A helical minibinder against a small baculovirus protein

The target was the uncharacterized 9.5 kDa protein from the HE65-PK2 intergenic region of Autographa californica nuclear polyhedrosis virus.

Target sequence: MSILKVVEACNLAHTFLKLGYLFRAKTCLDIALDNLELLRRKTNIKEVAVMLNKKTTECLQLKRKIDKKIAQRVLIKIYTIK

Its binding site was mostly helical and faced the two helices of a 73-residue minibinder.

Starting binder sequence: SRALRRALKKALKRFIKIENKLTKVGRKVEKAEEAGEEGPALQALRAESRRLAKILDRIFDLIIDLQSRIANQ

Structure prediction before any mutation:
């Protein structure tokens, strides 16, 4: 667990999203969220917690965007039979 | 002790400063990706982001150690 791992996971998630690999992007965000949770458990200092919570919100927002894109892809599959 | 609390305040000040820099670099990476930029400029921004994150990890560990030492007094 580390801030570096969060940054690397987020960078990779953006790369997968750009390439259209939605599930891989989502997995990367789950890794980032897991690392953020472990970091939050180590400290109760407000200034650090504010930063960690801000990053968590950003990751959750991107994850929702990816879930929306996955749902749209499923609908397109259903309606483009043949 | 007073020295430990002073060291913790200093470490927190540095943490906030570096975190602000990381946020600014992160916004540049995000804008570059939205613009479809590829190549050395984007790679340099990502490398700077990783460098700043490594510094934050070291400061985070120092903060945790100082907090633990203060609690044991």
């Amino acid at each position: 667990m580390s801030i570096l791992k969060v940054v690397e996971a987020c960078n990779l998630a953006h790369t997968f999203l750009k390439l259209g690999y939605l599930f891989r992007a989502k997995t990367c965000l789950d890794i980032a969220l897991d690392n953020l949770e472990l970091l939050r458990r180590k400290t109760n200092i407000k200034e650090v917690a504010v930063m960690l919570n801000k990053k968590t919100t950003e990751c959750l927002q991107l994850k929702r965007k990816i879930d929306k894109k996955i749902a749209q892809r499923v609908l397109i599959k259903i309606y483009t039979i043949k | 002790s007073r020295a430990l609390r002073r060291a913790l305040k200093k470490a927190l000040k540095r943490f906030i400063k570096i975190e602000n820099k990381l946020t600014k670099v992160g916004r540049k990476v995000e804008k570059a990706e939205e613009a479809g930029e590829e190549g050395p400029a984007l790679q340099a921004l990502r490398a700077e982001s990783r460098r700043l994150a490594k510094i934050l990890d070291r400061i985070f560990d120092l903060i945790i150690d100082l907090q633990s030492r203060i609690a044991n007094q």

The site comprised the target's amino terminus with nonpolar I3, L4 and V7, a more polar stretch from E8 to K18, and the region from L39 to K55, including a loop around T43 and I45. Every structure and binding outcome described here was computed rather than measured.

In step 1, R50F was made in the binder's second helix, and predicted binding went up. Arginine had rested against target L4 and E8; phenylalanine kept both and also reached V7 and N11. The ring probably covered the nonpolar patch at L4 and V7 better than a flexible, charged chain. This variant became the working design.

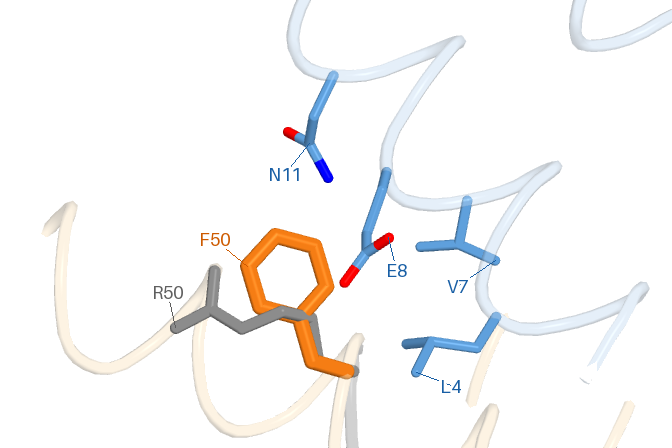
R50F is shown with the old side chain in gray, the new one in orange, and target L4, V7, E8 and N11 in blue. Dashes in these pictures mark polar contacts in a single prediction; only those that persist from model to model count as bonds in the text.

Step 2 tried Q67I, and what happened to predicted binding was that it fell sharply. Near the end of the second helix, glutamine had hydrogen-bonded to target T43 and N44 while touching I45. Isoleucine's side chain cannot make such bonds, a plausible cause, although the variant could not be placed reliably on the target. Q67 stayed.

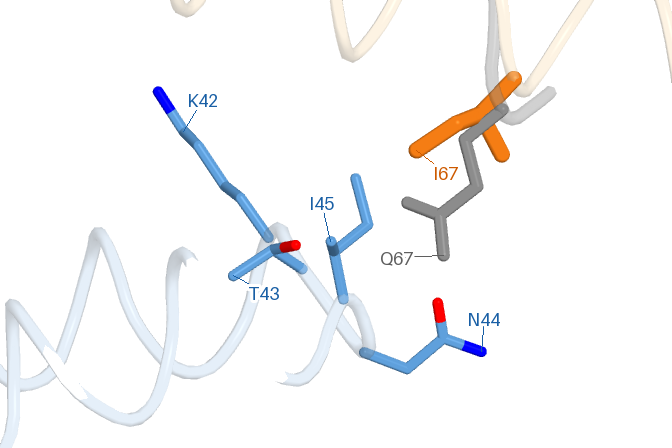
Q67I is shown beside target K42, T43, N44 and I45.

Step 3 was mutant Q67W; modelled binding was greatly diminished. Tryptophan lay against target T43, N44 and I45 without glutamine's hydrogen bonds. Elsewhere, binder E30 and E33 gained hydrogen bonds, but F15 lost target V48 and F50 lost target N11. Bulk apparently could not replace polar contacts at this loop, and the substitution was dropped.

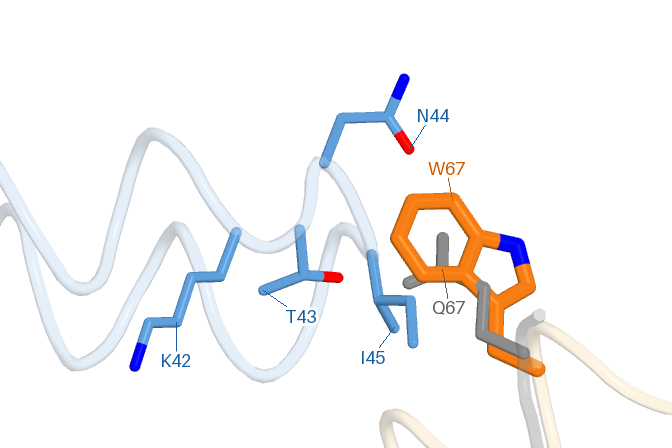
Q67W is shown with target residues K42 through I45.

When step 4 put E33Y into the first helix, predicted binding stayed about the same. Glutamate had only grazed target N11, H14 and K18, whereas tyrosine hydrogen-bonded to N11 and T15 and leaned on N11 and H14. These richer contacts did not explain the flat result. The working design kept E33.

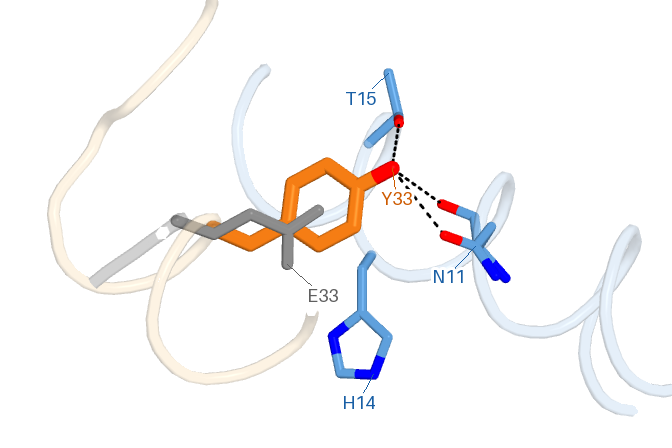
E33Y is shown near target N11, H14 and T15.

With L8E, E19W, E30K and Q67E together in step 5, computed binding went up. In the first helix, W19 kept glutamate's contact with target M51 and added L52. Position 8 still only brushed target I45, and position 30 had no steady partner before or after. E67 stayed against target I45 but lost glutamine's hydrogen bonds, so those bonds were evidently dispensable in this combination. Covering more nonpolar surface with tryptophan may have helped, but this step could not apportion credit. All four substitutions entered the working design.

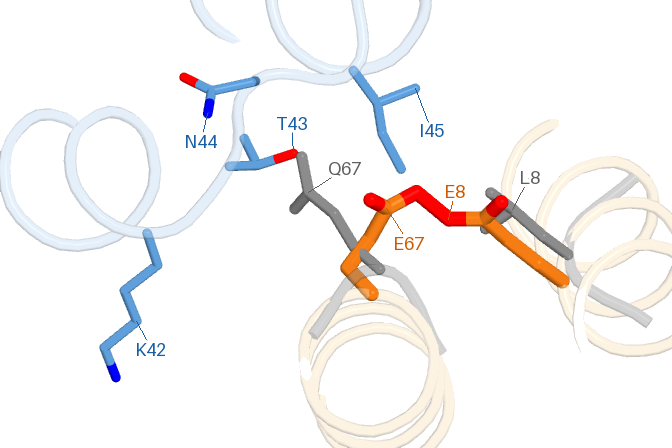
Q67E and L8E are shown with target K42, T43, N44 and I45.

The step 6 mutant carried F15V, A53L, F60V and I63L; predicted binding was severely diminished. Binder F15 had contacted target I3, V48 and M51, while F60 had covered L39, K42, T43 and V48. Binder A53 had sat against target I3, L4 and V7, and I63 had skimmed I45. No reliable arrangement of the new complex emerged. The valines may have left hollows and leucine may have crowded alanine's space, but no cause was isolated. None was kept.

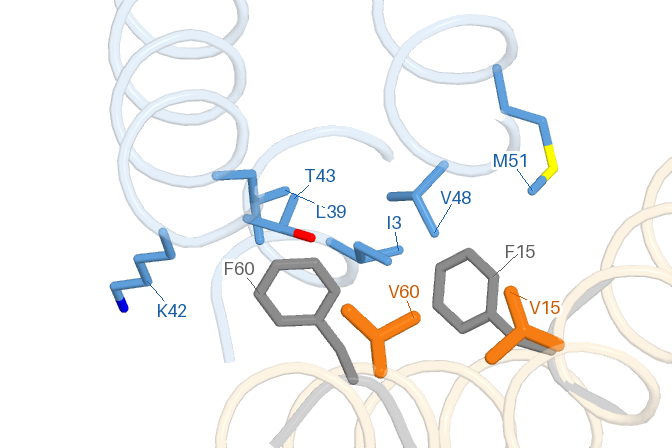
F60V and F15V are shown among target I3, L39, K42, T43, V48 and M51.

When E33I was made in step 7, predicted binding rose slightly. Glutamate's glancing contacts gave way to isoleucine seated against target H14 and K18, and neighboring binder E34 gained a backbone hydrogen bond to K18. A histidine ring and a lysine's carbon chain both offer surface for a nonpolar group, which may explain the small gain. I33 joined the working design.

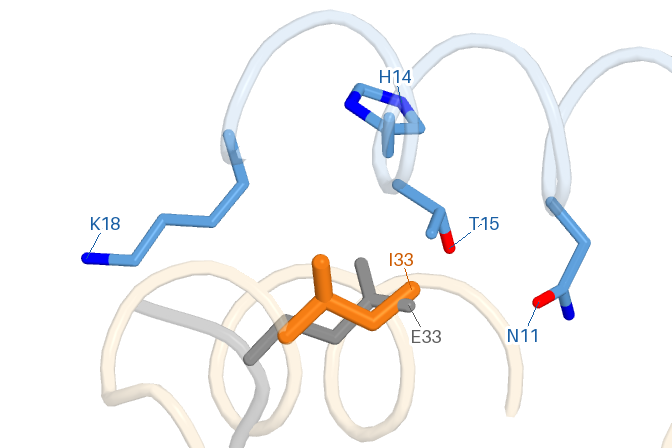
E33I is shown beside target N11, H14, T15 and K18.

Step 8 tested W19E, and its effect on modelled binding was a decline. Glutamate retained target M51 but lost L52, and nearby binder I16 shifted from target M51 to E47. This single reversal showed that tryptophan was preferred to glutamate here, probably because its broad ring suited methionine and leucine better than a charged group did. W19 remained.

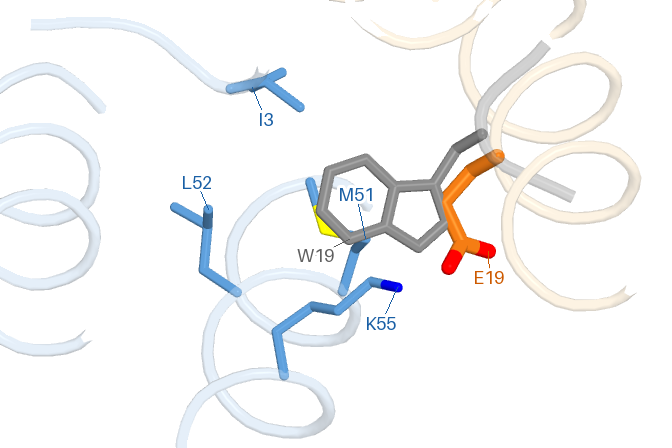
W19E is shown with target I3, M51, L52 and K55.

Step 9 combined W19F, S49V, L56F and D57M; expected binding was greatly diminished. F19 preserved contact with target M51 and L52, F56 still met target I3, and position 49 remained marginal. In the second helix, D57 had hydrogen-bonded to the backbone of target S2, I3 and L4. Methionine touched M1, I3 and L39 but made none of those bonds. Their loss was a likely contributor, though the accompanying substitutions prevented a firm conclusion. The set was discarded.

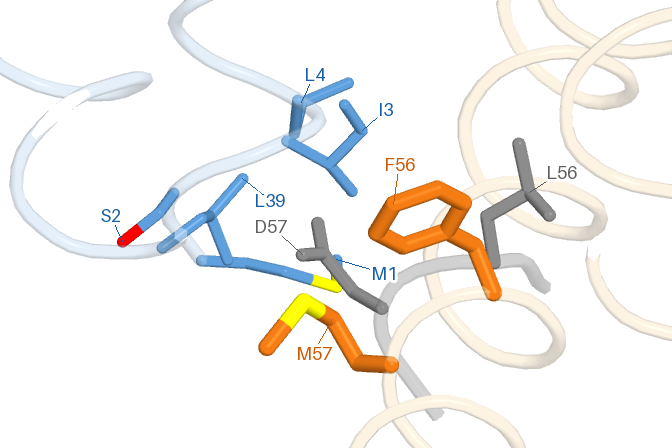
D57M and L56F are shown with target M1, S2, I3, L4 and L39.

When step 10 made D57L alone, predicted binding dropped steeply. Leucine scarcely reached target M1, S2 and I3, and the backbone hydrogen bonds vanished. Along the same helix, binder R46, A53 and K54 lost contacts with target T15, V7 and L4, respectively. The start of a helix exposes backbone NH groups, and aspartate probably capped these on the target, which a similarly sized hydrocarbon cannot do. D57 was retained.

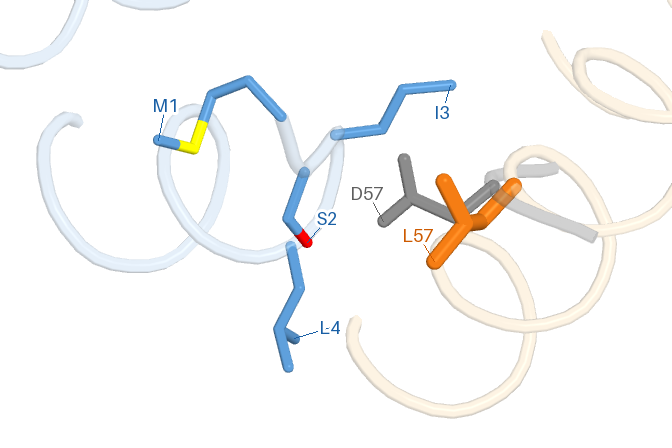
D57L is shown at target M1, S2, I3 and L4.

With E8I, W19M, V29N and I33Q in step 11, computed binding went down. M19 held target M51 but not L52. Q33 traded isoleucine's fit against target H14 and K18 for a backbone hydrogen bond to K18, while binder E34 lost its own. Positions 8 and 29 made little contact in either form. Reduced nonpolar coverage at 19 and 33 was a reasonable but unproven explanation, and the working design was unchanged.

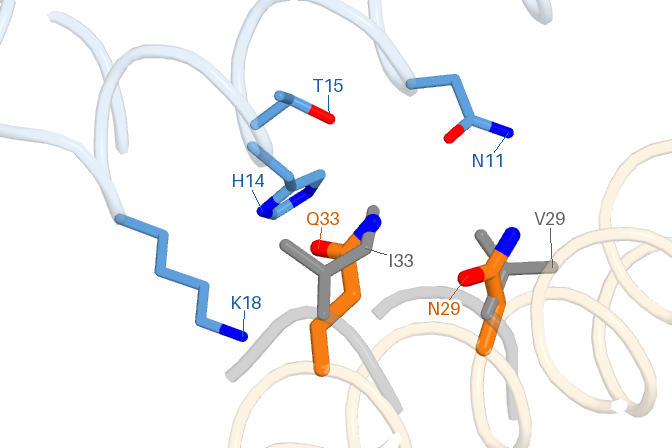
I33Q and V29N are shown near target N11, H14, T15 and K18.

The step 12 mutant bore E8L, W19E, K30E and F50R; predicted binding was diminished. L8 settled against target I45, and E30 touched target H14, as K30 by then did. However, E19 gave up target L52, R50 gave up V7, and binder R46 lost its hydrogen bond to target T15. Because W19E had been unfavorable alone, the others need not have caused the decline. These reversals were set aside.

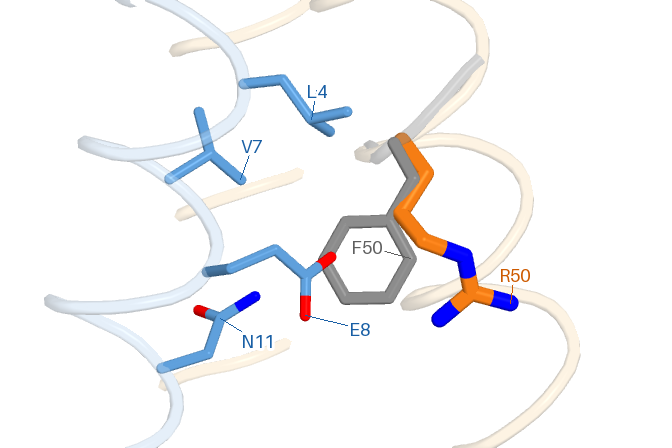
F50R is shown with target L4, V7, E8 and N11.

When step 13 introduced W19A, L22N, K30E and F50R, predicted binding roughly held steady. A19 lost target L52, N22 loosened leucine's contact with target V7, and R50 no longer reached V7. Meanwhile, R50 formed a salt bridge with target E8, E30 hydrogen-bonded to target H14, and binder R27 paired with target E58, though it also approached like-charged K55. The polar gains may have offset the nonpolar losses, so neither W19 nor F50 appeared indispensable. With no clear advantage, the variant was not adopted.

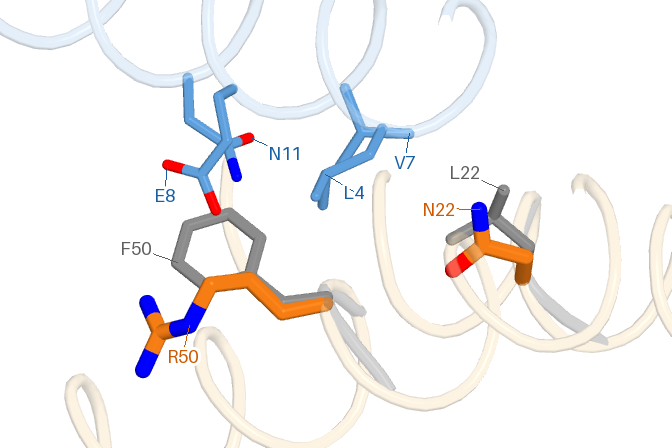
F50R and L22N are shown beside target L4, V7, E8 and N11.

With W19I, I33H, E34Y and E67L in step 14, modelled binding fell a long way. I19 lost target L52, and H33 met target T15 instead of H14 and K18. Y34 hydrogen-bonded to target H14, replacing the backbone bond to K18. L67 still touched target I45, but binder I64 lost T43. Another nonpolar residue at 67 echoed steps 2 and 3, although its share of the damage was unknown. None of these substitutions was carried forward.

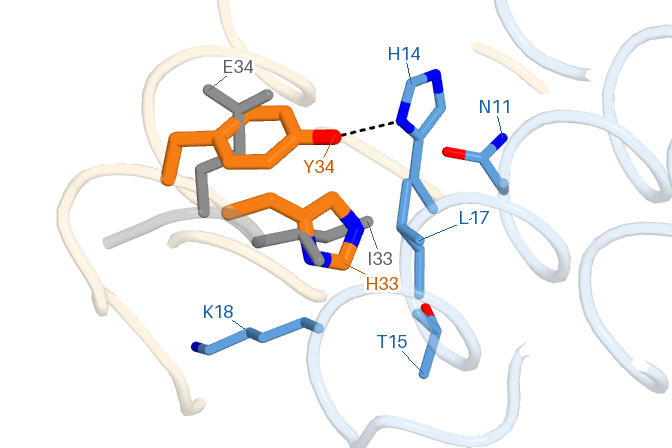
I33H and E34Y are shown with target N11, H14, T15, L17 and K18.

The best design overall was the working design from step 7, carrying L8E, E19W, E30K, E33I, R50F and Q67E. It was predicted to bind far better than the start, with a confidently modelled interface.

Final binder sequence: SRALRRAEKKALKRFIKIWNKLTKVGRKVKKAIEAGEEGPALQALRAESFRLAKILDRIFDLIIDLESRIANQ

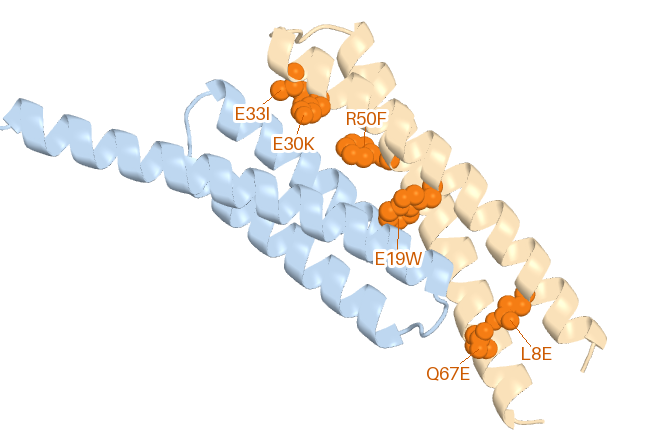
The whole final complex is shown with the target in pale blue, the binder in pale orange, and side chains that differ from the start as orange spheres.

Taken together, the predictions favored aspartate at binder position 57, bonding to the backbone of target S2, I3 and L4, within a largely nonpolar interface. That interface included large rings at 15 and 60 and a small alanine at 53, although these were only changed as a group. In single substitutions, phenylalanine beat arginine at 50, over target L4 and V7, and tryptophan beat glutamate at 19, over target M51 and L52, though one combination did about as well without either ring. Isoleucine at 33 added a little against target H14 and K18, while position 67 fared best with polar glutamine or glutamate beside the target loop. The predictions argued against nonpolar replacements at 57 or 67, and against shrinking the rings at 15 and 60 while enlarging 53.